Researcher: The starting design is a nanobody against a DUF4333 domain-containing protein from a Thermoleophilaceae bacterium.

Target: MTDHKKLRASGMAAALALALGLAACGGEKTDVSKPVEELNTSLKATGVTLDCPKEVDGGAGTDFECTFKGPGGDQKTTLTIKKQGDDLTVDGKDQKQFQTALEKSLGE

Starting binder: DVQLVESGGGLVQPGGSLRLSCAASGRTISKYLMGWFRQAPGKEREFVVAIILDEIISDAVSLEGRFTISRDNAKNTVYLQINSLRPEDTAVYYCASVLFYFGGYPITEDEMMYWGQGTLVTVSS

The two are predicted to dock like this:
């Protein structure tokens, strides 16, 4: 007795909610609002502003995503936390990506 | 998407003057840092002078009052006026640009996004 097209089992298989029990490490948190404000002061002449989270999970060397907001539209960029002596600063992680995103957000 | 083309290089005698031009296309350069670098034979490329908005940034050694940068936004062009030329000014002169300058000193070539092909200045004794 052969018949049948192959059957597709309808999914009683639960989408596995992966219980990644990655305990959040009690790592450093950094308030980047001040260095971002300083960067925005320097960006003022371009007419573009940078929108970033106020706090980042991590210390020096940690990357975080920001958004350029300007007349050419929103453009994402990645900054890195830097610490030089007592000074906290933020830099673009990739110089070319930073400049290109800013150019696109500025428009023409 | 910025293209830079230098011109105005050539052979000049010591004590002479030369005006280099850097014509930009693709984007308006009025908000960009625009700068001049030079590379003498056998040497690393070095920063000479830059302009951002209305502010001039110069290397103190090269300042001697002989190098003047200017910008004509209507022509989308920057200029380098070189006066009192000396044999040690013999170099390929490059125009370079970047939209956002993080403010470090000295300005280095790694900070630049766009480069011209260069124009040769030869000062013969």
């Amino acid at each position: 007795m052969t018949d049948h097209k192959k059957l597709r089992a309808s999914g009683m298989a639960a989408a596995l909610a992966l219980a990644l029990g990655l305990a959040a490490c009690g790592g450093e948190k950094t308030d980047v609002s001040k260095p971002v404000e300083e960067l925005n002061t320097s960006l003022k002449a371009t007419g573009v502003t940078l929108d970033c989270p106020k706090e980042v999970d991590g210390g020096a060397g940690t990357d975080f995503e920001c958004t350029f907001k300007g007349p050419g539209g929103d453009q994402k960029t990645t900054l890195t936390i830097k610490k030089q002596g007592d000074d906290l600063t933020v830099d673009g992680k990739d110089q070319k990506q930073f400049q290109t995103a800013l150019e696109k957000s500025l428009g023409e | 998407d910025v293209q830079l083309v230098e011109s105005g290089g050539g052979l000049v005698q010591p004590g002479g003057s030369l005006r280099l031009s850097c014509a930009a296309s693709g984007r308006t350069i009025s908000k960009y840092l625009m700068g001049w670098f030079r590379q003498a034979p056998g040497k690393e490329r070095e920063f000479v002078v830059a302009i951002i908005l209305d502010e001039i940034i110069s290397d103190a050694v090269s300042l001697e009052g002989r190098f003047t940068i200017s910008r004509d936004n209507a022509k989308n062009t920057v200029y380098l006026q070189i006066n009192s030329l000396r044999p040690e000014d013999t170099a390929v002169y490059y125009c370079a640009s970047v939209l956002f300058y993080f403010g470090g000193y000295p300005i280095t070539e790694d900070e630049m996004m766009y480069w011209g092909q260069g124009t040769l200045v030869t000062v013969s004794s």

With residues numbered sequentially along each chain, how does it sit?

Modeller: Every structure and binding outcome here is predicted rather than measured. The binder lays CDR3 against a mostly helical surface. Its Phe100 nestles among target Leu39, Ser42, Leu43, Phe98 and Leu102, with a backbone hydrogen bond to target Gln99. Binder Leu99 and Phe102 extend this hydrophobic contact, while binder Arg27, Tyr32 and Tyr114 hydrogen-bond to target Glu103.

Researcher: Taking that design as the parent, how does L53F in CDR2 look for binding?

Modeller: Unremarkable, with predicted binding about unchanged. Leucine only grazes target Ala45, whereas phenylalanine rests against it and the pose shifts. The closer contact brings no evident benefit, so the parent stays.

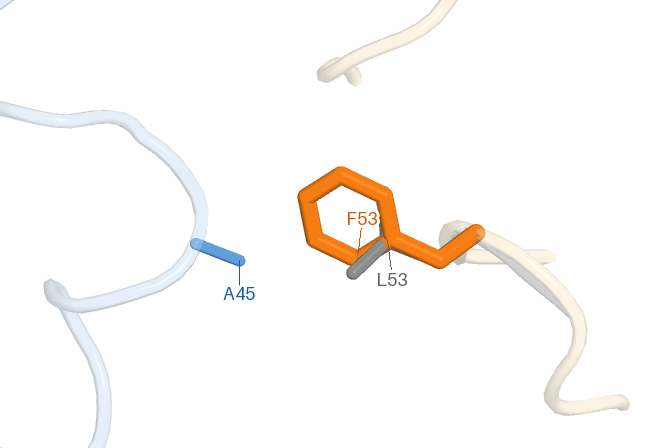
L53F beside target Ala45, with the old binder overlaid on the new pose, the old side chain gray, the new one orange and the target blue. Here and below, any dashes link polar atoms that lie close in one sampled model; the text goes by what most predictions agree on, which may be fewer bonds.

Researcher: What does F100I do to affinity?

Modeller: Predicted affinity decreases sharply. Isoleucine keeps the backbone hydrogen bond and still touches target Leu43 and Leu102, but loses Leu39, Ser42 and Phe98 as the pose shifts. A shorter, branched side chain probably cannot span the patch that the ring covers.

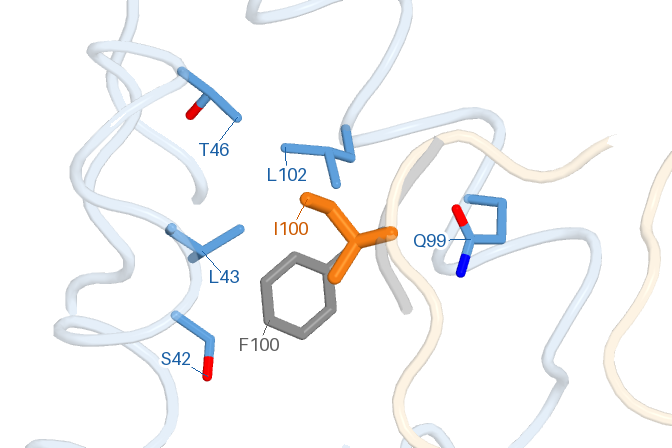
F100I, overlaid on the new pose, with target Ser42, Leu43, Gln99 and Leu102.

Researcher: Does the F102R candidate outperform the parent?

Modeller: Yes, it is predicted to bind better. Phenylalanine lies against target Leu39 and Phe98. Arginine gives up Phe98 but keeps Leu39, adding a hydrogen bond to the backbone of target Val90 and a salt bridge to target Asp91. Its hydrocarbon stem and charged tip seem to suit this border between greasy and polar surface. This candidate becomes the parent.

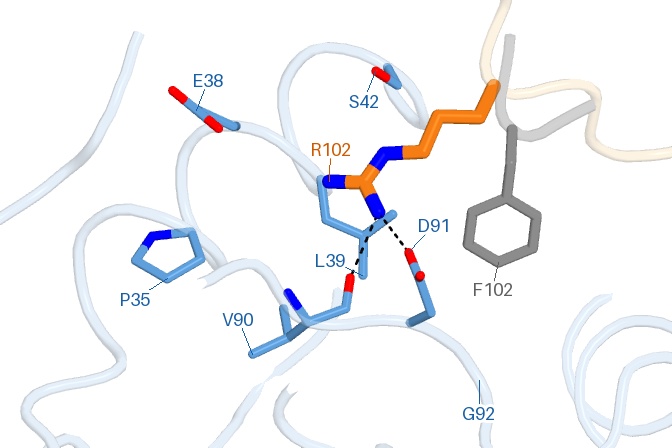
F102R with target Leu39, Val90 and Asp91.

Researcher: How does R102S look?

Modeller: Poor; modelled binding deteriorates. Serine makes no lasting contact, apparently being too short to reach target Leu39, Val90 or Asp91. The pose shifts, and binder Met113 also loses touch with target Lys96.

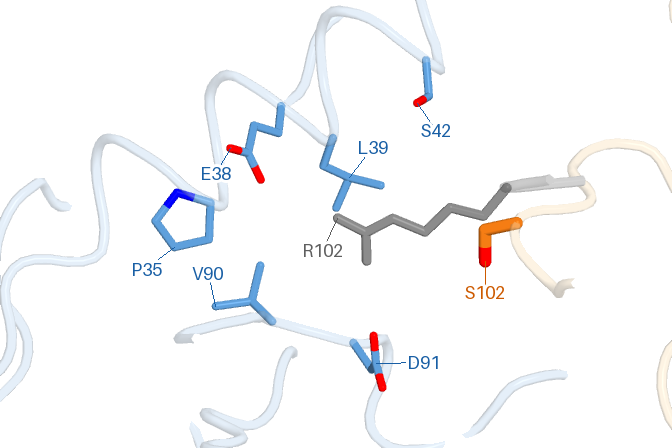
R102S with target Leu39, Val90 and Asp91.

Researcher: Evaluate the effect of L99R together with E109A.

Modeller: Computed affinity increases, and both mutations carry forward. Like leucine, binder Arg99 lies along target Leu102, Glu103 and Leu106, but it also forms a salt bridge with target Glu108. Binder Arg27 trades its earlier contacts with target Glu103 for a salt bridge, and binder Lys31 loses its hydrogen bond to target Thr46. Binder position 109 has no stable contact either way, making Arg99 the likelier contributor, though this candidate cannot separate them.

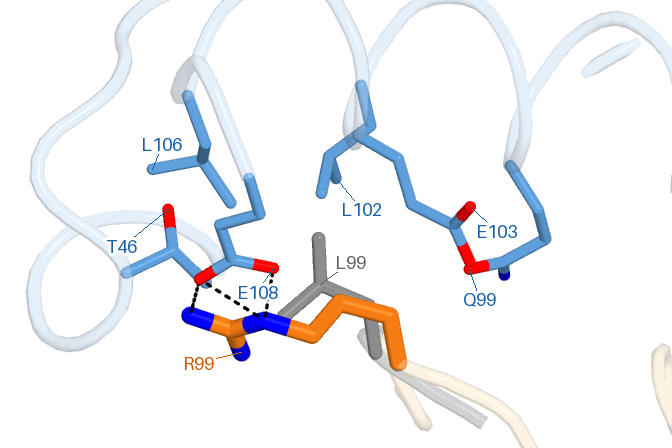
L99R with target Leu102, Glu103, Leu106 and Glu108.

Researcher: Does the reversion R102F outperform this parent?

Modeller: No, it is predicted to underperform badly. In a shifted pose, phenylalanine meets target Leu7, Ser42, Leu43, Phe98 and Leu102, and its backbone bonds to that of target Arg8. However, the links to target Val90 and Asp91 disappear, and binder Phe100 leaves target Leu39 and Ser42 while gaining Leu106. The new hydrophobic contacts do not seem to compensate.

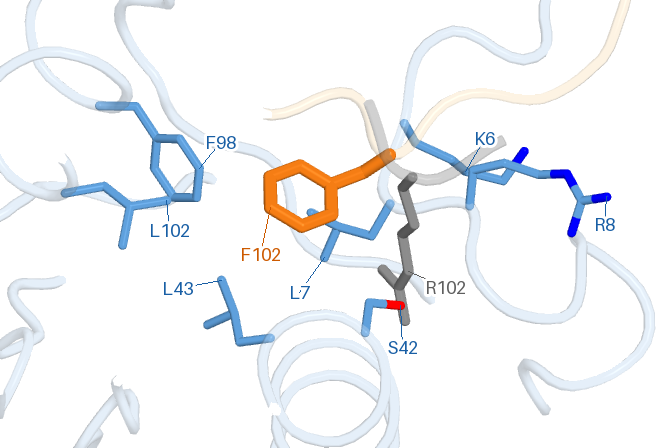
R102F, overlaid on the new pose, with target Leu7, Arg8, Leu43 and Phe98.

Researcher: How does F100M look for binding?

Modeller: Very poor; predicted binding deteriorates greatly. Methionine preserves most of the ring's contacts but misses target Leu39, while binder Met113 picks up target Thr100. A flexible chain may fill this site less snugly than a flat, rigid ring.

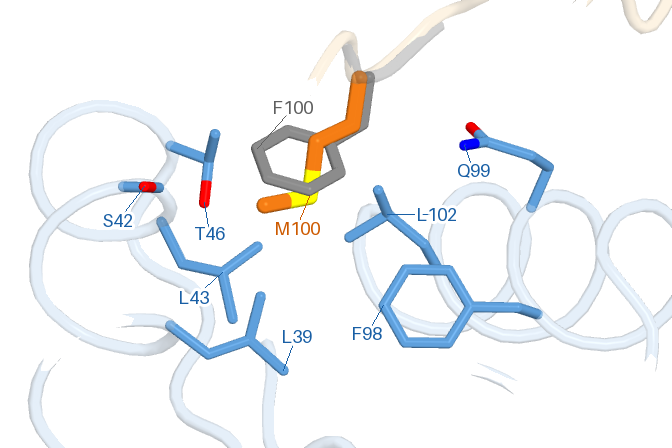
F100M with target Leu39, Leu43, Phe98 and Leu102.

Researcher: What is the effect of Y105R with E111M?

Modeller: Expected affinity increases, giving a new parent. Binder Tyr105 has no persistent contact, whereas arginine there forms a salt bridge with target Asp91, joining binder Arg102. Binder Met111 keeps the backbone hydrogen bond that glutamate makes to target Gln95. The added bridge could explain the gain, as could shedding negative charge near an acidic surface, but neither mutation is isolated.

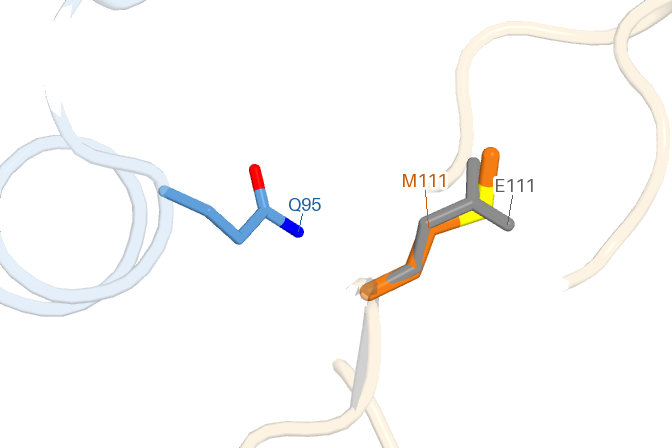
E111M with target Gln95.

Researcher: Does F100L outperform that parent?

Modeller: No, it underperforms in the prediction. Leucine, like methionine, loses target Leu39 while retaining the rest of the patch. Hydrogen bonds gained from binder Tyr32 to target Glu103, and from the backbone of binder Arg99 to target Gln99, apparently cannot make up the difference.

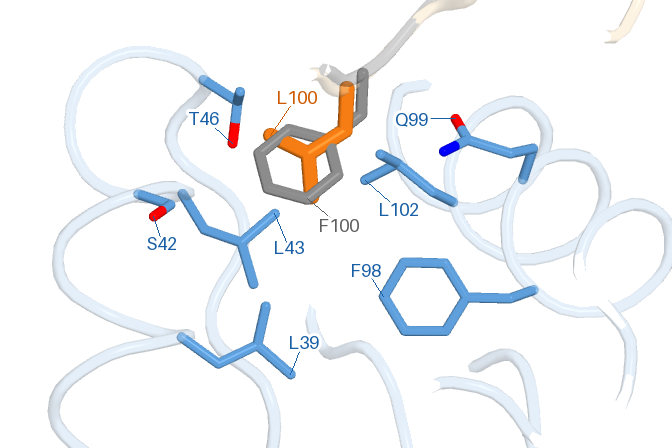
F100L with target Leu39, Leu43, Phe98 and Leu102.

Researcher: How does D110S look?

Modeller: Unremarkable, with modelled binding much the same. Aspartate and serine both merely brush target Gln95, which suggests little depends on this side chain. The parent keeps Asp110.

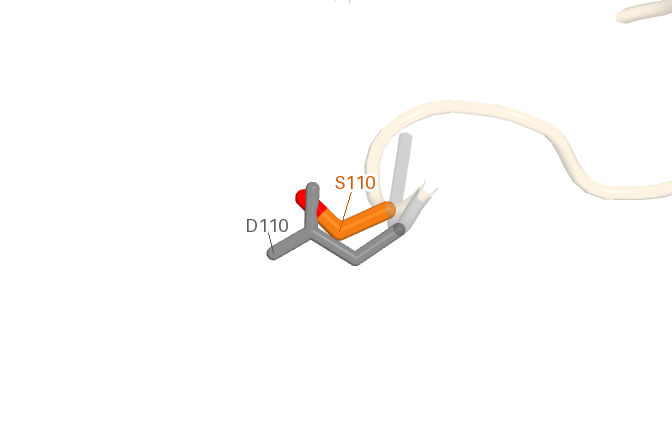
D110S, with no target residue near enough to draw.

Researcher: Evaluate the effect of R102M on affinity.

Modeller: Predicted affinity decreases. Methionine preserves the contact with target Leu39, but offers neither the hydrogen bond to Val90 nor the salt bridge to Asp91. That points to arginine's charged tip as the source of its advantage.

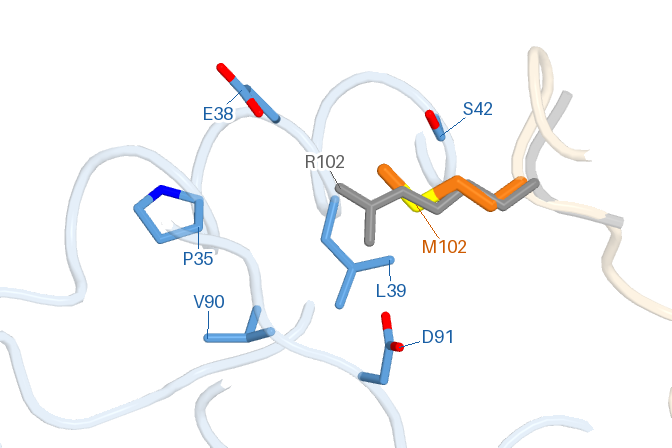
R102M with target Leu39, Val90 and Asp91.

Researcher: Does a candidate with F100V and M113F outperform the parent?

Modeller: No, its computed binding is far worse. In the parent, Phe100 covers the hydrophobic patch and Met113 leans on target Lys96 and Gln99. The candidate has no reliable placement, so contacts cannot explain the result. Valine's small size is a plausible cause, but either mutation could contribute.

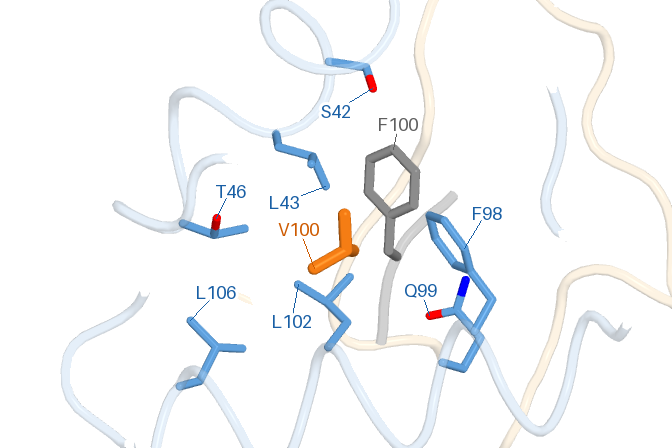
F100V with target Ser42, Leu43, Phe98 and Leu102.

Researcher: How does the reversion R99L look?

Modeller: Very poor; expected binding falls steeply. Leucine still touches target Leu102, Glu103 and Leu106, and adds Thr46 and a backbone bond to Gln99, while binder Lys31 regains target Thr46. Yet the salt bridge to target Glu108 goes, as does that between binder Arg27 and target Glu103. With binder Ala109 retained, this isolates the value of Arg99, which probably lies in those charge pairs.

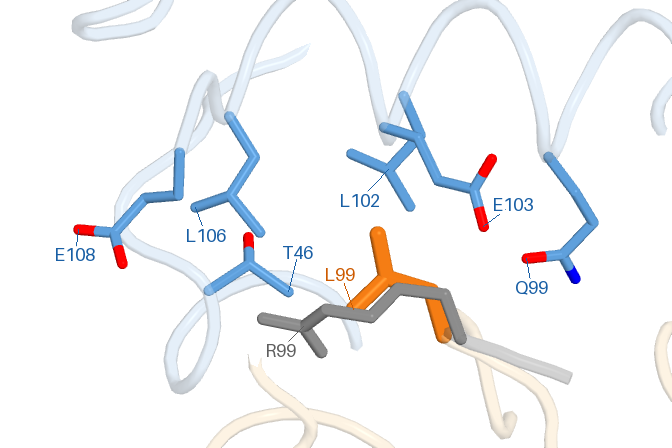
R99L with target Thr46, Glu103, Leu106 and Glu108.

Researcher: What do V98Y and R105Q together do to affinity?

Modeller: Modelled affinity decreases greatly. Tyrosine contacts target Gln99 just as valine does, while glutamine only skims target Asp91, without the salt bridge. Despite some gains elsewhere, binder Arg99 loses target Leu102 and Glu103, and binder Phe100 loses target Leu39. The missing charge, a bulky tyrosine disturbing the loop, or both may be responsible.

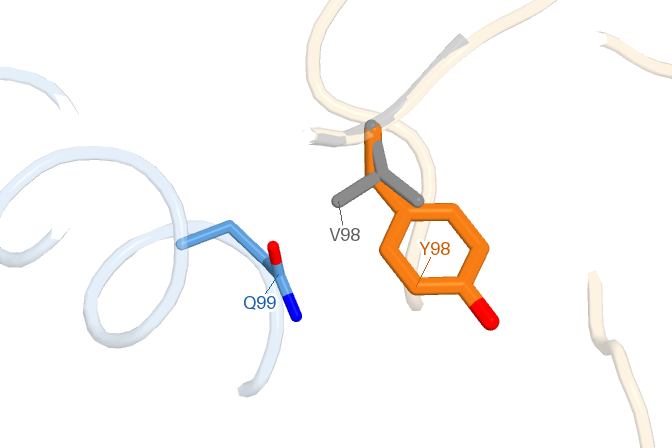
V98Y, overlaid on the new pose, with target Gln99.

Researcher: Does R99H combined with F100M outperform the parent?

Modeller: No, it is predicted to fall far short. The pose is too uncertain to read contacts from. Histidine is shorter than arginine and mostly neutral, so it probably cannot keep the bridge to target Glu108, and F100M alone already fares badly in an earlier parent.

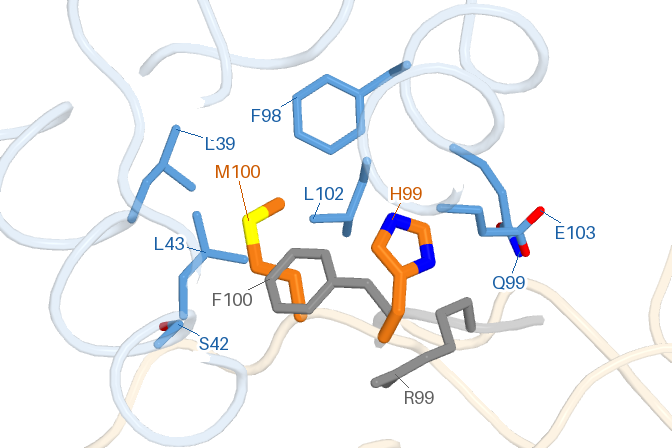
R99H and F100M with target Leu39, Phe98, Leu102 and Glu103.

Researcher: How does F100T with M111N look?

Modeller: Very poor; computed binding weakens greatly. Threonine keeps target Leu43, Leu102 and the backbone bond to Gln99, but loses Leu39, Ser42 and Phe98. Binder Asn111 hardly reaches target Gln95, and the backbone hydrogen bond there is gone. The losses at binder position 100 resemble those of F100I, though the two mutations' shares are unresolved.

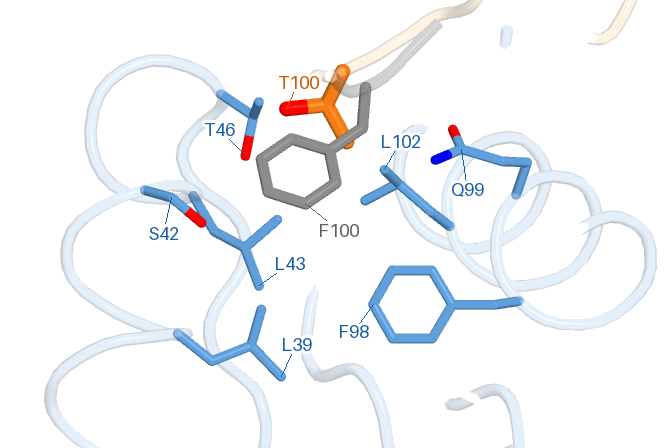
F100T with target Leu39, Leu43, Phe98 and Leu102.

Researcher: Which design comes out best overall?

Modeller: The one carrying L99R, F102R, Y105R, E109A and E111M. It is predicted to bind far better than the start, with a confidently modelled interface.

Final binder: DVQLVESGGGLVQPGGSLRLSCAASGRTISKYLMGWFRQAPGKEREFVVAIILDEIISDAVSLEGRFTISRDNAKNTVYLQINSLRPEDTAVYYCASVRFYRGGRPITADMMMYWGQGTLVTVSS

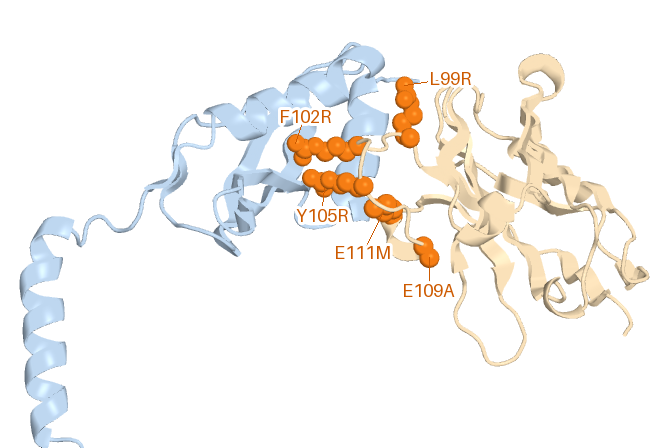
The final complex, with the target pale blue, the binder pale orange and side chains that differ from the start as orange spheres.

Researcher: What does this target want from a binder?

Modeller: The predictions favor an aromatic anchor flanked by long, positively charged side chains. Binder Phe100 covers the patch formed by target Leu39, Leu43, Phe98 and Leu102. Binder Arg99 and Arg102 lay their stems on its edges while reaching target Glu108 and Asp91, respectively. Binder Arg105 also pairs with Asp91, though its individual worth is less certain. Binder Arg27 and Tyr114 hold target Glu103, with binder Val98, Met113 and the backbone of Met111 in support.

The predictions argue against replacing the anchor with smaller or non-aromatic side chains, or exchanging Arg99 or Arg102 for neutral residues, even when new hydrophobic contacts appear. The mutations tried at binder positions 53 and 110 make little predicted difference.